# Minibinder design against a bacterial putative restriction endonuclease domain-containing protein

Target sequence: MKGIKIDYIPRYTYNDYVKWEGRWELIEGMPYAMTPSPVFKHQVVSNNINIQLSKLLEGCRKCKALLPLDWKIDDDTVLQPDNSVVCEEVEGDYLIRPPIMIFEILSPATAFKDRNIKYKIYESQGVKYYIMVDIDAKVAEVFELINGSYKKLKDAQRNIIAFDLDNCRIDFDFGKIWE

Starting binder, 71 residues: PKLVKYEIFKKDGKLYVRVDGKEYELDDFDDVEDPDDVQAQVILMEDGGKRYVKINVQHKDKVVQYIYELN

The two are predicted to dock like this:
Amino acid sequence: MKGIKIDYIPRYTYNDYVKWEGRWELIEGMPYAMTPSPVFKHQVVSNNINIQLSKLLEGCRKCKALLPLDWKIDDDTVLQPDNSVVCEEVEGDYLIRPPIMIFEILSPATAFKDRNIKYKIYESQGVKYYIMVDIDAKVAEVFELINGSYKKLKDAQRNIIAFDLDNCRIDFDFGKIWE
Amino acid sequence: PKLVKYEIFKKDGKLYVRVDGKEYELDDFDDVEDPDDVQAQVILMEDGGKRYVKINVQHKDKVVQYIYELN
């Protein structure tokens, strides 16, 4: 038996989202499943990013490096970045303001990973630095928000790149995340 | 919502996804030669007492979302 393609699109809200089991994102009312179990390389890279960020931020009193944490942007949009930095106090259990920096570790060739949508959301929300990490190519695309639009700062492999996080500056070594 | 198992295949030159014994045509991907080059995510949804299946399909730079009512 075959279903039919329809114009009506069901929409979920944050109140629905909080009841779900497993790892999900909600984008404009539509659910997107996150990989239930990240592959080994994804975990190694994410962990290396977080360790370096945490070390570099020891001198930055208000900034914290985060592992995946819900960021509620709207009643119908909830994202969960792989790695992020917040330099504002967080009230409650999830973010309601944009992180200053986000890393997304790309999975090859899945429909779930439509990074065009997240790129535009992060840009419009004012995320100052957006880094897309390709673990297979060992290249990180680094974007900086300038005058409301992302400009590519660099394709980083083993580079050390300075990031200005409002109340501190960190020199992040991309050579240390791959292994 | 629930992530569900699926199979991508070609029949008579057209690309399909099979979900729980049902076949859905992916008519935006008729130019795909090898079904193994396609990535998909299939999600069962409920809204207002009705059930839907959302099929997100990607081949290279092309991404299409299909939504079918199951009632």

All structures and binding effects here are computed predictions, not experimental measurements.

## K22L+Q41W

Predicted engagement of the target wanes with K22L+Q41W. In the starting design, binder K22 on strand 3 rests against target M1, while Q41 on strand 4 packs against target A33 and hydrogen-bonds to its backbone. The mutant has no reliable bound pose. Tryptophan may fit poorly where a slim amide meets the backbone, but either swap could be responsible.

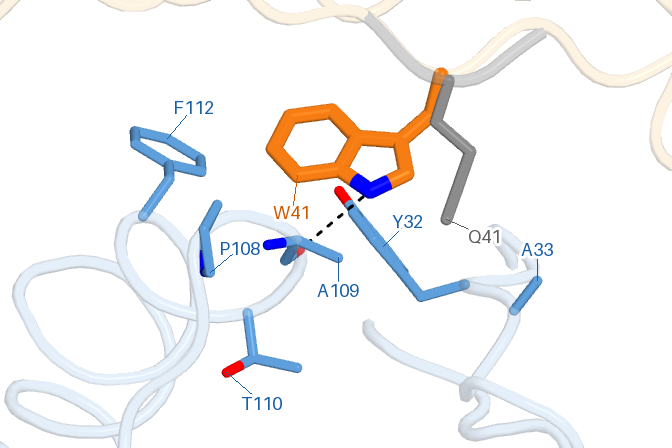
Q41W near target Y32, A33 and F112, with the old side chain in gray, the new one in orange and target residues in blue. The close-ups each come from a single predicted structure, whose polar contacts are dashed; the text follows the consensus of the predictions, so the two can differ.

## M45W

Under M45W, the interface is predicted to become weaker. Binder M45, on strand 4, nestles among target P10, Y12, M30 and P31, and with tryptophan there the model cannot place the binder confidently. A flexible methionine can adapt to this hydrophobic patch, whereas a rigid indole is probably too bulky.

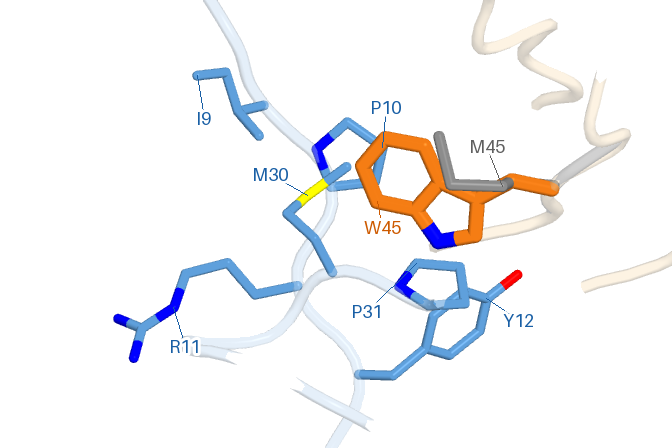
M45W laid onto the earlier design's pose, beside target P10, Y12, M30 and P31.

## M45Y+V57D

The model suggests that M45Y+V57D leaves affinity lower than before, with no dependable pose. Tyrosine puts another aromatic ring in the patch that binder M45 occupies. Binder V57 has no consistent target contact, but aspartate is a poor strand former and could unsettle strand 5. Crowding at position 45 would fit both mutants there, though this pair does not isolate it.

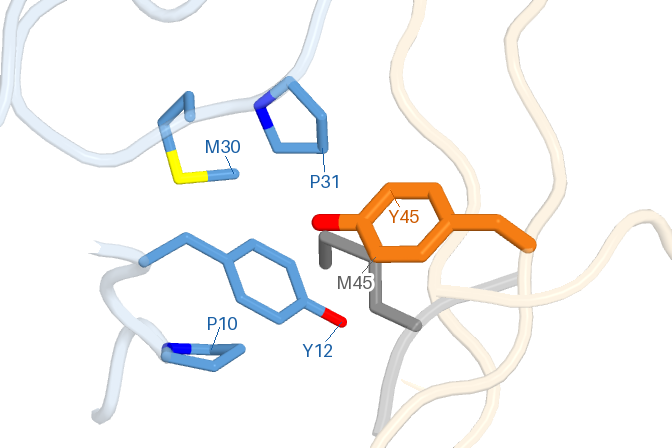
M45Y laid onto the earlier design's pose, with target P10, Y12, M30 and P31.

## P1R+Q39Y

The P1R+Q39Y mutant is classed as strongly affinity-reducing in the prediction. Binder P1, in the N-terminal loop, sits against target W20, W24 and P31, while Q39 on strand 4 only grazes target A109. The mutant's placement is uncertain. Proline stacks well on aromatic rings, so losing that compact fit is a plausible cause, although the swaps are not separated.

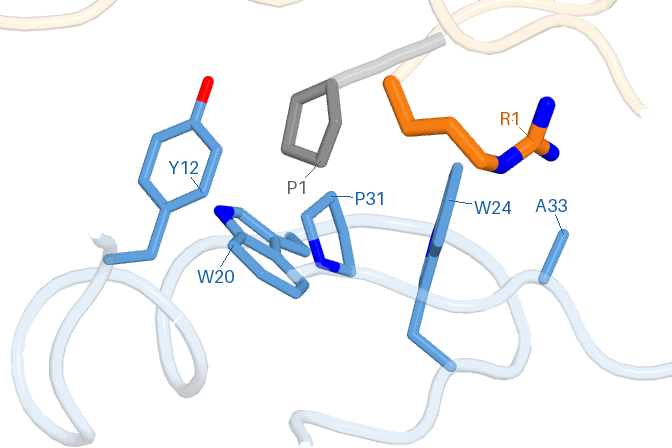
P1R laid onto the earlier design's pose, near target W20, W24 and P31.

## D28H+E46Q

Given D28H+E46Q, the mutant is expected to roughly equal the incumbent, still the starting design, in binding. Binder loop position 28 makes no lasting target contact with either side chain. On strand 4, Q46 keeps the hydrogen bond that E46 makes to target Y12. That bond uses the binder's backbone, which probably explains why the charge is dispensable. Neither swap is kept.

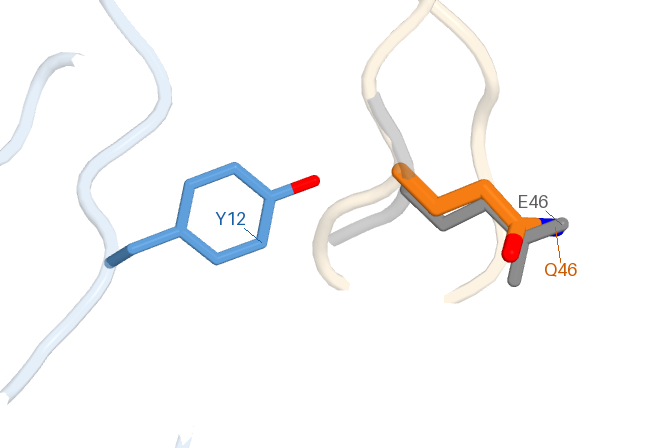
E46Q beside target Y12.

## Q39L+Y52P

Modelled engagement of the target declines with Q39L+Y52P, and no convincing pose emerges. Binder Q39 has only a glancing contact with target A109 to lose, but Y52 on strand 5 packs against target I6 and P10. Proline removes that aromatic ring and a backbone NH useful for strand pairing, making it the likelier culprit, though it is not tested alone.

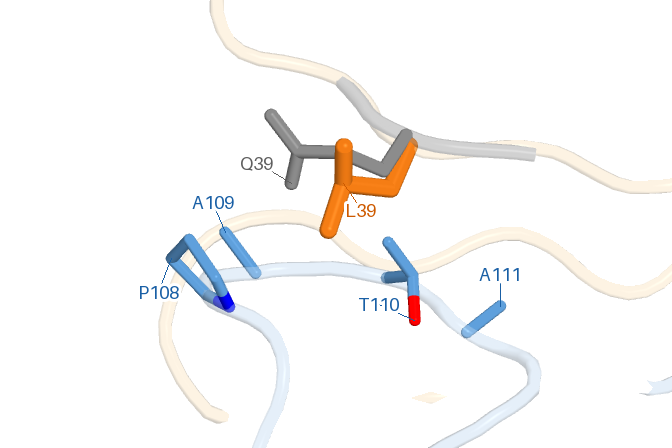
Q39L laid onto the earlier design's pose, near target P108, A109, T110 and A111.

## Q41Y+V57Y

Under Q41Y+V57Y, the computed interface becomes weaker and the pose is unresolved. The mutant replaces the binder amide that bonds to the backbone of target A33 and adds bulk at binder position 57, which has no regular target partner. Tyrosine may be unable to reproduce glutamine's hydrogen-bond geometry, but the second ring could also do harm.

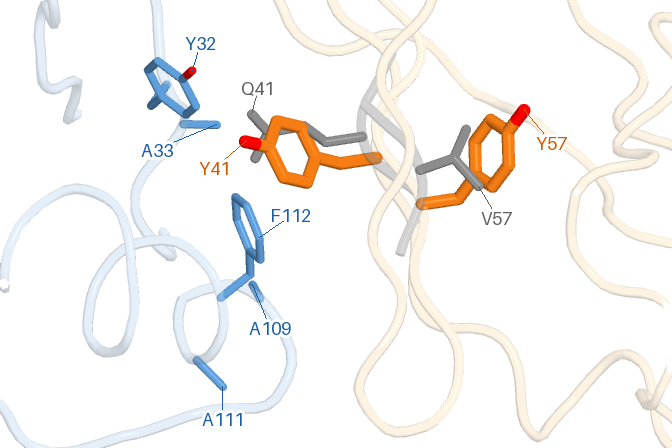
Q41Y+V57Y near target Y32, A33, A109 and F112.

## K2N

The model suggests that K2N lowers affinity for the target. Binder K2, in the N-terminal loop, merely brushes target W24, yet the asparagine mutant has no trustworthy pose. So light a contact does not explain the loss. The swap might disturb how neighbouring binder P1 and L3 are presented.

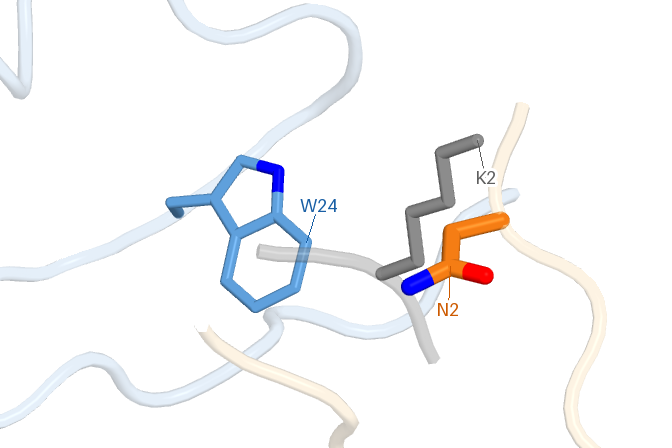
K2N laid onto the earlier design's pose, beside target W24.

## Q39N+Q58H

The prediction classes Q39N+Q58H as about affinity-neutral. Shortening binder Q39 to asparagine drops its faint contact with target A109. On strand 5, binder Q58 skims target A109, T110 and A111, whereas H58 skims P108 and F112. Trading marginal contacts apparently changes little, and the incumbent stays.

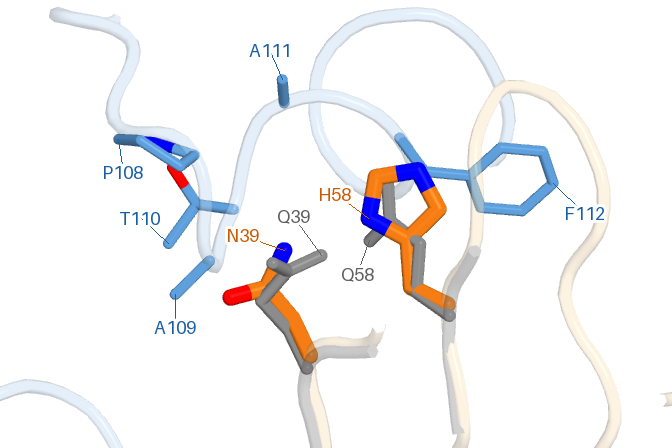
Q39N+Q58H beside target P108, A109, T110, A111 and F112.

## Q41A+E69D

Given Q41A+E69D, the mutant is expected to fall short of the incumbent in binding, and its pose is uncertain. Alanine at binder position 41 cannot make the side-chain hydrogen bond to target A33. Binder E69, on strand 6, only lightly touches target I4 and I6. Larger and smaller residues at 41 both accompany losses, which suggests that the amide matters, although each comes with a second swap.

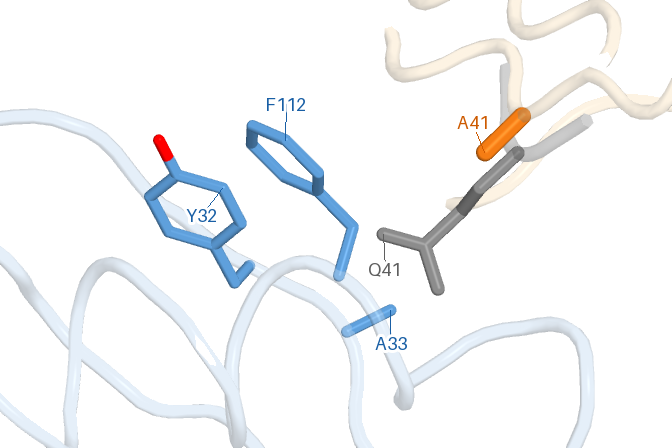
Q41A near target Y32, A33 and F112.

## N56V+Q58R

Predicted engagement of the target weakens with N56V+Q58R. Both binder positions lie on strand 5, where N56 grazes target Y32 and Q58 grazes target A109 through A111. The mutant makes one site nonpolar and the other long and positive, and it yields no reliable pose. The sparse original contacts do not reveal which change hurts.

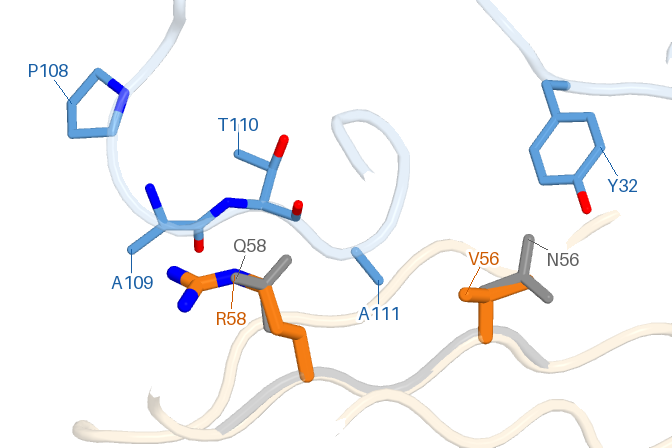
N56V+Q58R laid onto the earlier design's pose, near target Y32, P108, A109 and A111.

## P1T+L3S

Under P1T+L3S, the interface is predicted to become much weaker, with no credible pose. Small hydroxyl-bearing residues replace binder P1, which lies against target W20, W24 and P31, and binder L3, which covers target A33. Both mutants that remove P1 suffer large losses. This points to the N-terminal loop as a hydrophobic anchor, without isolating the proline's share.

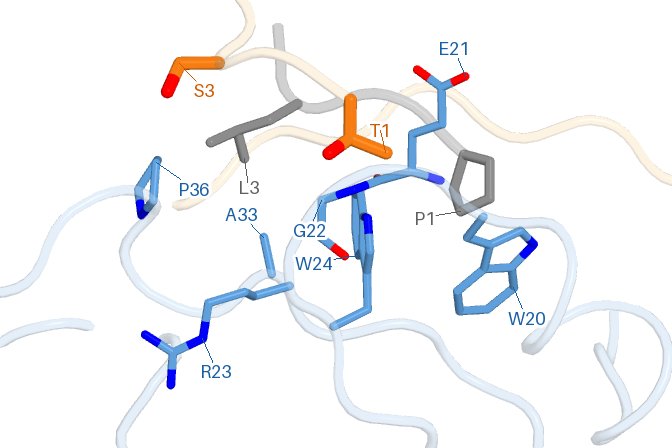
P1T+L3S laid onto the earlier design's pose, near target W20, W24 and A33.

## D47Y

The model suggests that D47Y leaves affinity far higher than before. Binder D47, on strand 4, hydrogen-bonds to target Y8 and packs against P10. Tyrosine gives up the Y8 bond but lies along target P10, R11 and Y12 and hydrogen-bonds to the backbone of R11. The broad ring probably buries more of this loop than a short carboxylate can, while still offering a polar partner. This mutant becomes the incumbent.

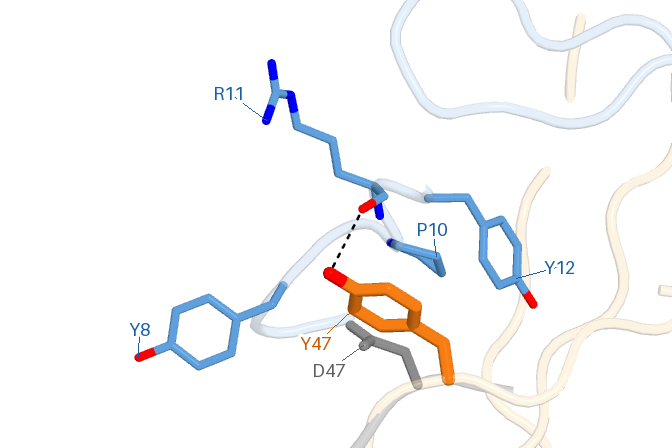
D47Y against target Y8, P10, R11 and Y12.

## G48K+N56D

Added to D47Y, G48K+N56D is classed as affinity-enhancing in the prediction. Binder loop position 48 has no persistent target contact as glycine or lysine, and D56 grazes target Y32 just as N56 does. Elsewhere, binder M45 loses its packing against target M30. These contacts do not account for the gain, which might reflect electrostatics or the binder's own conformation. Both swaps are carried forward.

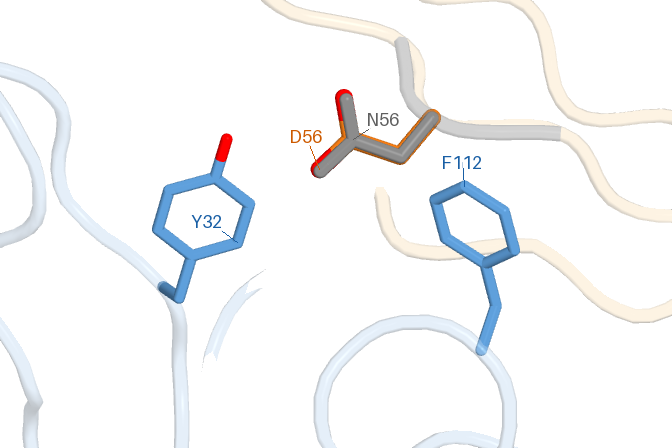
N56D near target Y32 and F112.

## Q39Y+V63G

Given Q39Y+V63G, the mutant is expected to surpass the incumbent in binding. Binder Q39 by now packs against target P108, and tyrosine keeps that contact with a ring well suited to proline. On strand 6, glycine reduces binder V63's packing against target F112 to a light touch. Binder Q58 gains a hydrogen bond to the backbone of P108, while binder D28 loses contact with target K2.

The pair may let this edge settle differently, but neither swap can take the credit alone. Q39Y also appears in the heavy predicted loss with P1R, so its partner or background evidently matters. Both swaps join the incumbent.

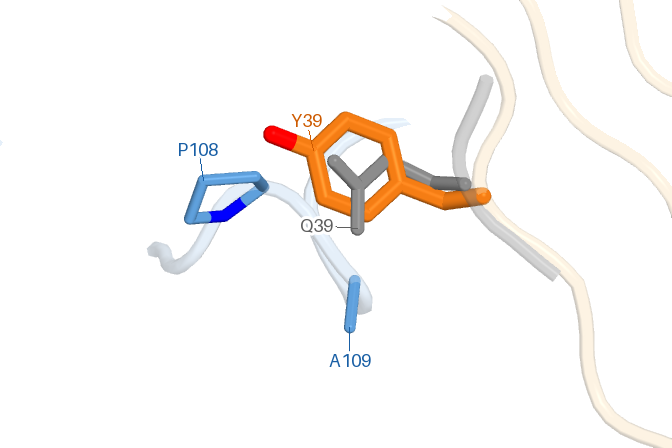
Q39Y beside target P108 and A109.

## Q58A

Predicted engagement of the target persists essentially unchanged with Q58A. Binder Q58 bonds to the backbone of target P108 and packs against F112, in a target helix, whereas alanine only brushes F112. Binder D28 regains its contact with target K2. The hydrogen bond therefore seems to contribute little overall, or its loss is offset. The incumbent keeps Q58.

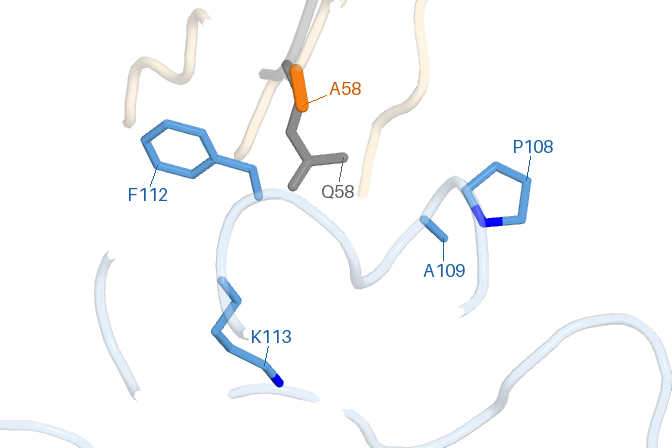
Q58A near target P108, A109, F112 and K113.

## Y52F+Q65D

Under Y52F+Q65D, the modelled interface becomes neither clearly stronger nor weaker. Binder F52 retains the packing against target P10 and also reaches I6, suggesting that the ring matters more than the hydroxyl. On strand 6, D65 preserves Q65's hydrogen bond to target Y32 and packs against it too. Binder D56 gains packing on Y32 while binder I43 loses it, so the changes may cancel. Neither swap is adopted.

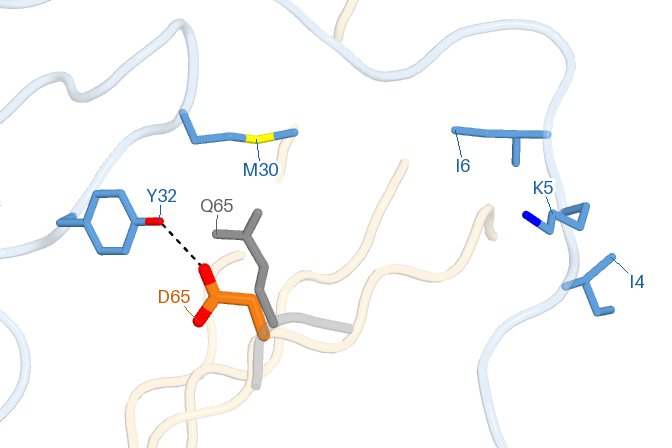
Q65D near target I6, M30 and Y32.

## Y68H

The model suggests that Y68H leaves affinity about where it was. In the starting design, binder Y68 on strand 6 packs against target G3, I4 and K5, but in the incumbent it has no stable target contact. Histidine makes none either, which probably explains the indifference. The incumbent stands.

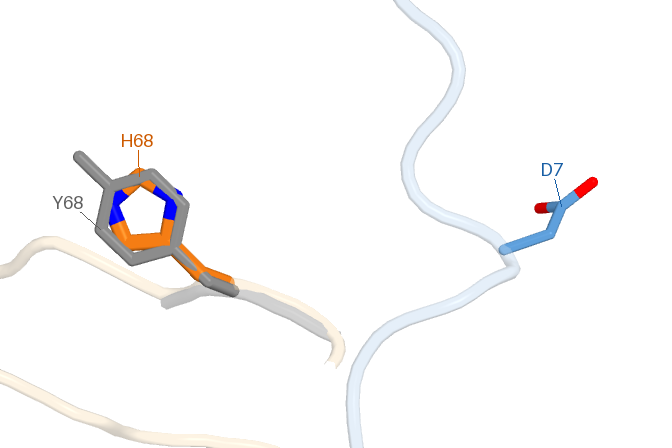
Y68H near target D7.

## What this target wants from a binder

The best design carries Q39Y+D47Y+G48K+N56D+V63G. It has a confidently modelled interface and is predicted to bind far better than the starting design.

Final sequence: PKLVKYEIFKKDGKLYVRVDGKEYELDDFDDVEDPDDVYAQVILMEYKGKRYVKIDVQHKDKGVQYIYELN

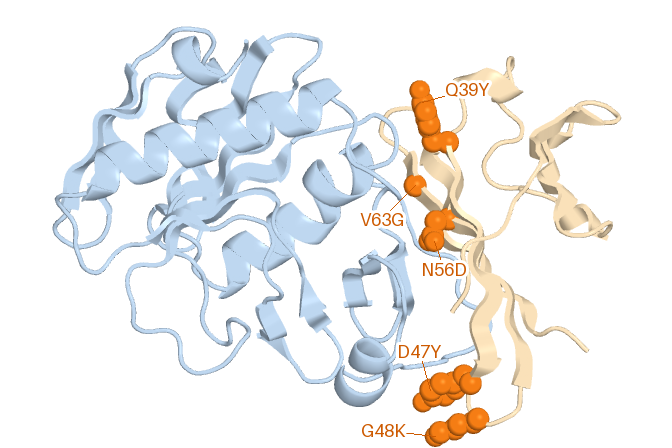
The final complex, with the target in pale blue, the binder in pale orange and side chains that differ from the start as orange spheres.

The predictions favor a hydrophobic core of contacts around target W24 and P31 and the P10 to Y12 loop. On the binder, that means a compact P1 against target W20, W24 and P31, with aliphatic L3 on target A33 and I43 on W24, P31 and Y32. Flexible M45 lies between target P10, Y12 and P31. Tyrosine at binder position 47, covering the loop and bonding to the backbone of target R11, gives the clearest gain from a single swap. Position 52 accepts tyrosine or phenylalanine against target P10.

Polar links accompany this packing. Binder Q41 bonds to the backbone of target A33, and K54, never varied, to that of P31. The backbone of binder residue 46 bonds to target Y12, and glutamine or aspartate at 65 bonds to Y32. Binder positions 28, 58 and 68 tolerate some change, while K48 with D56, and Y39 with G63, are supported only as pairs.

The predictions disfavor tryptophan at binder position 45 and asparagine at 2. On evidence from paired swaps, they also argue against replacing P1 or Q41, placing tyrosine at 45, putting proline at 52, and combining N56V with Q58R.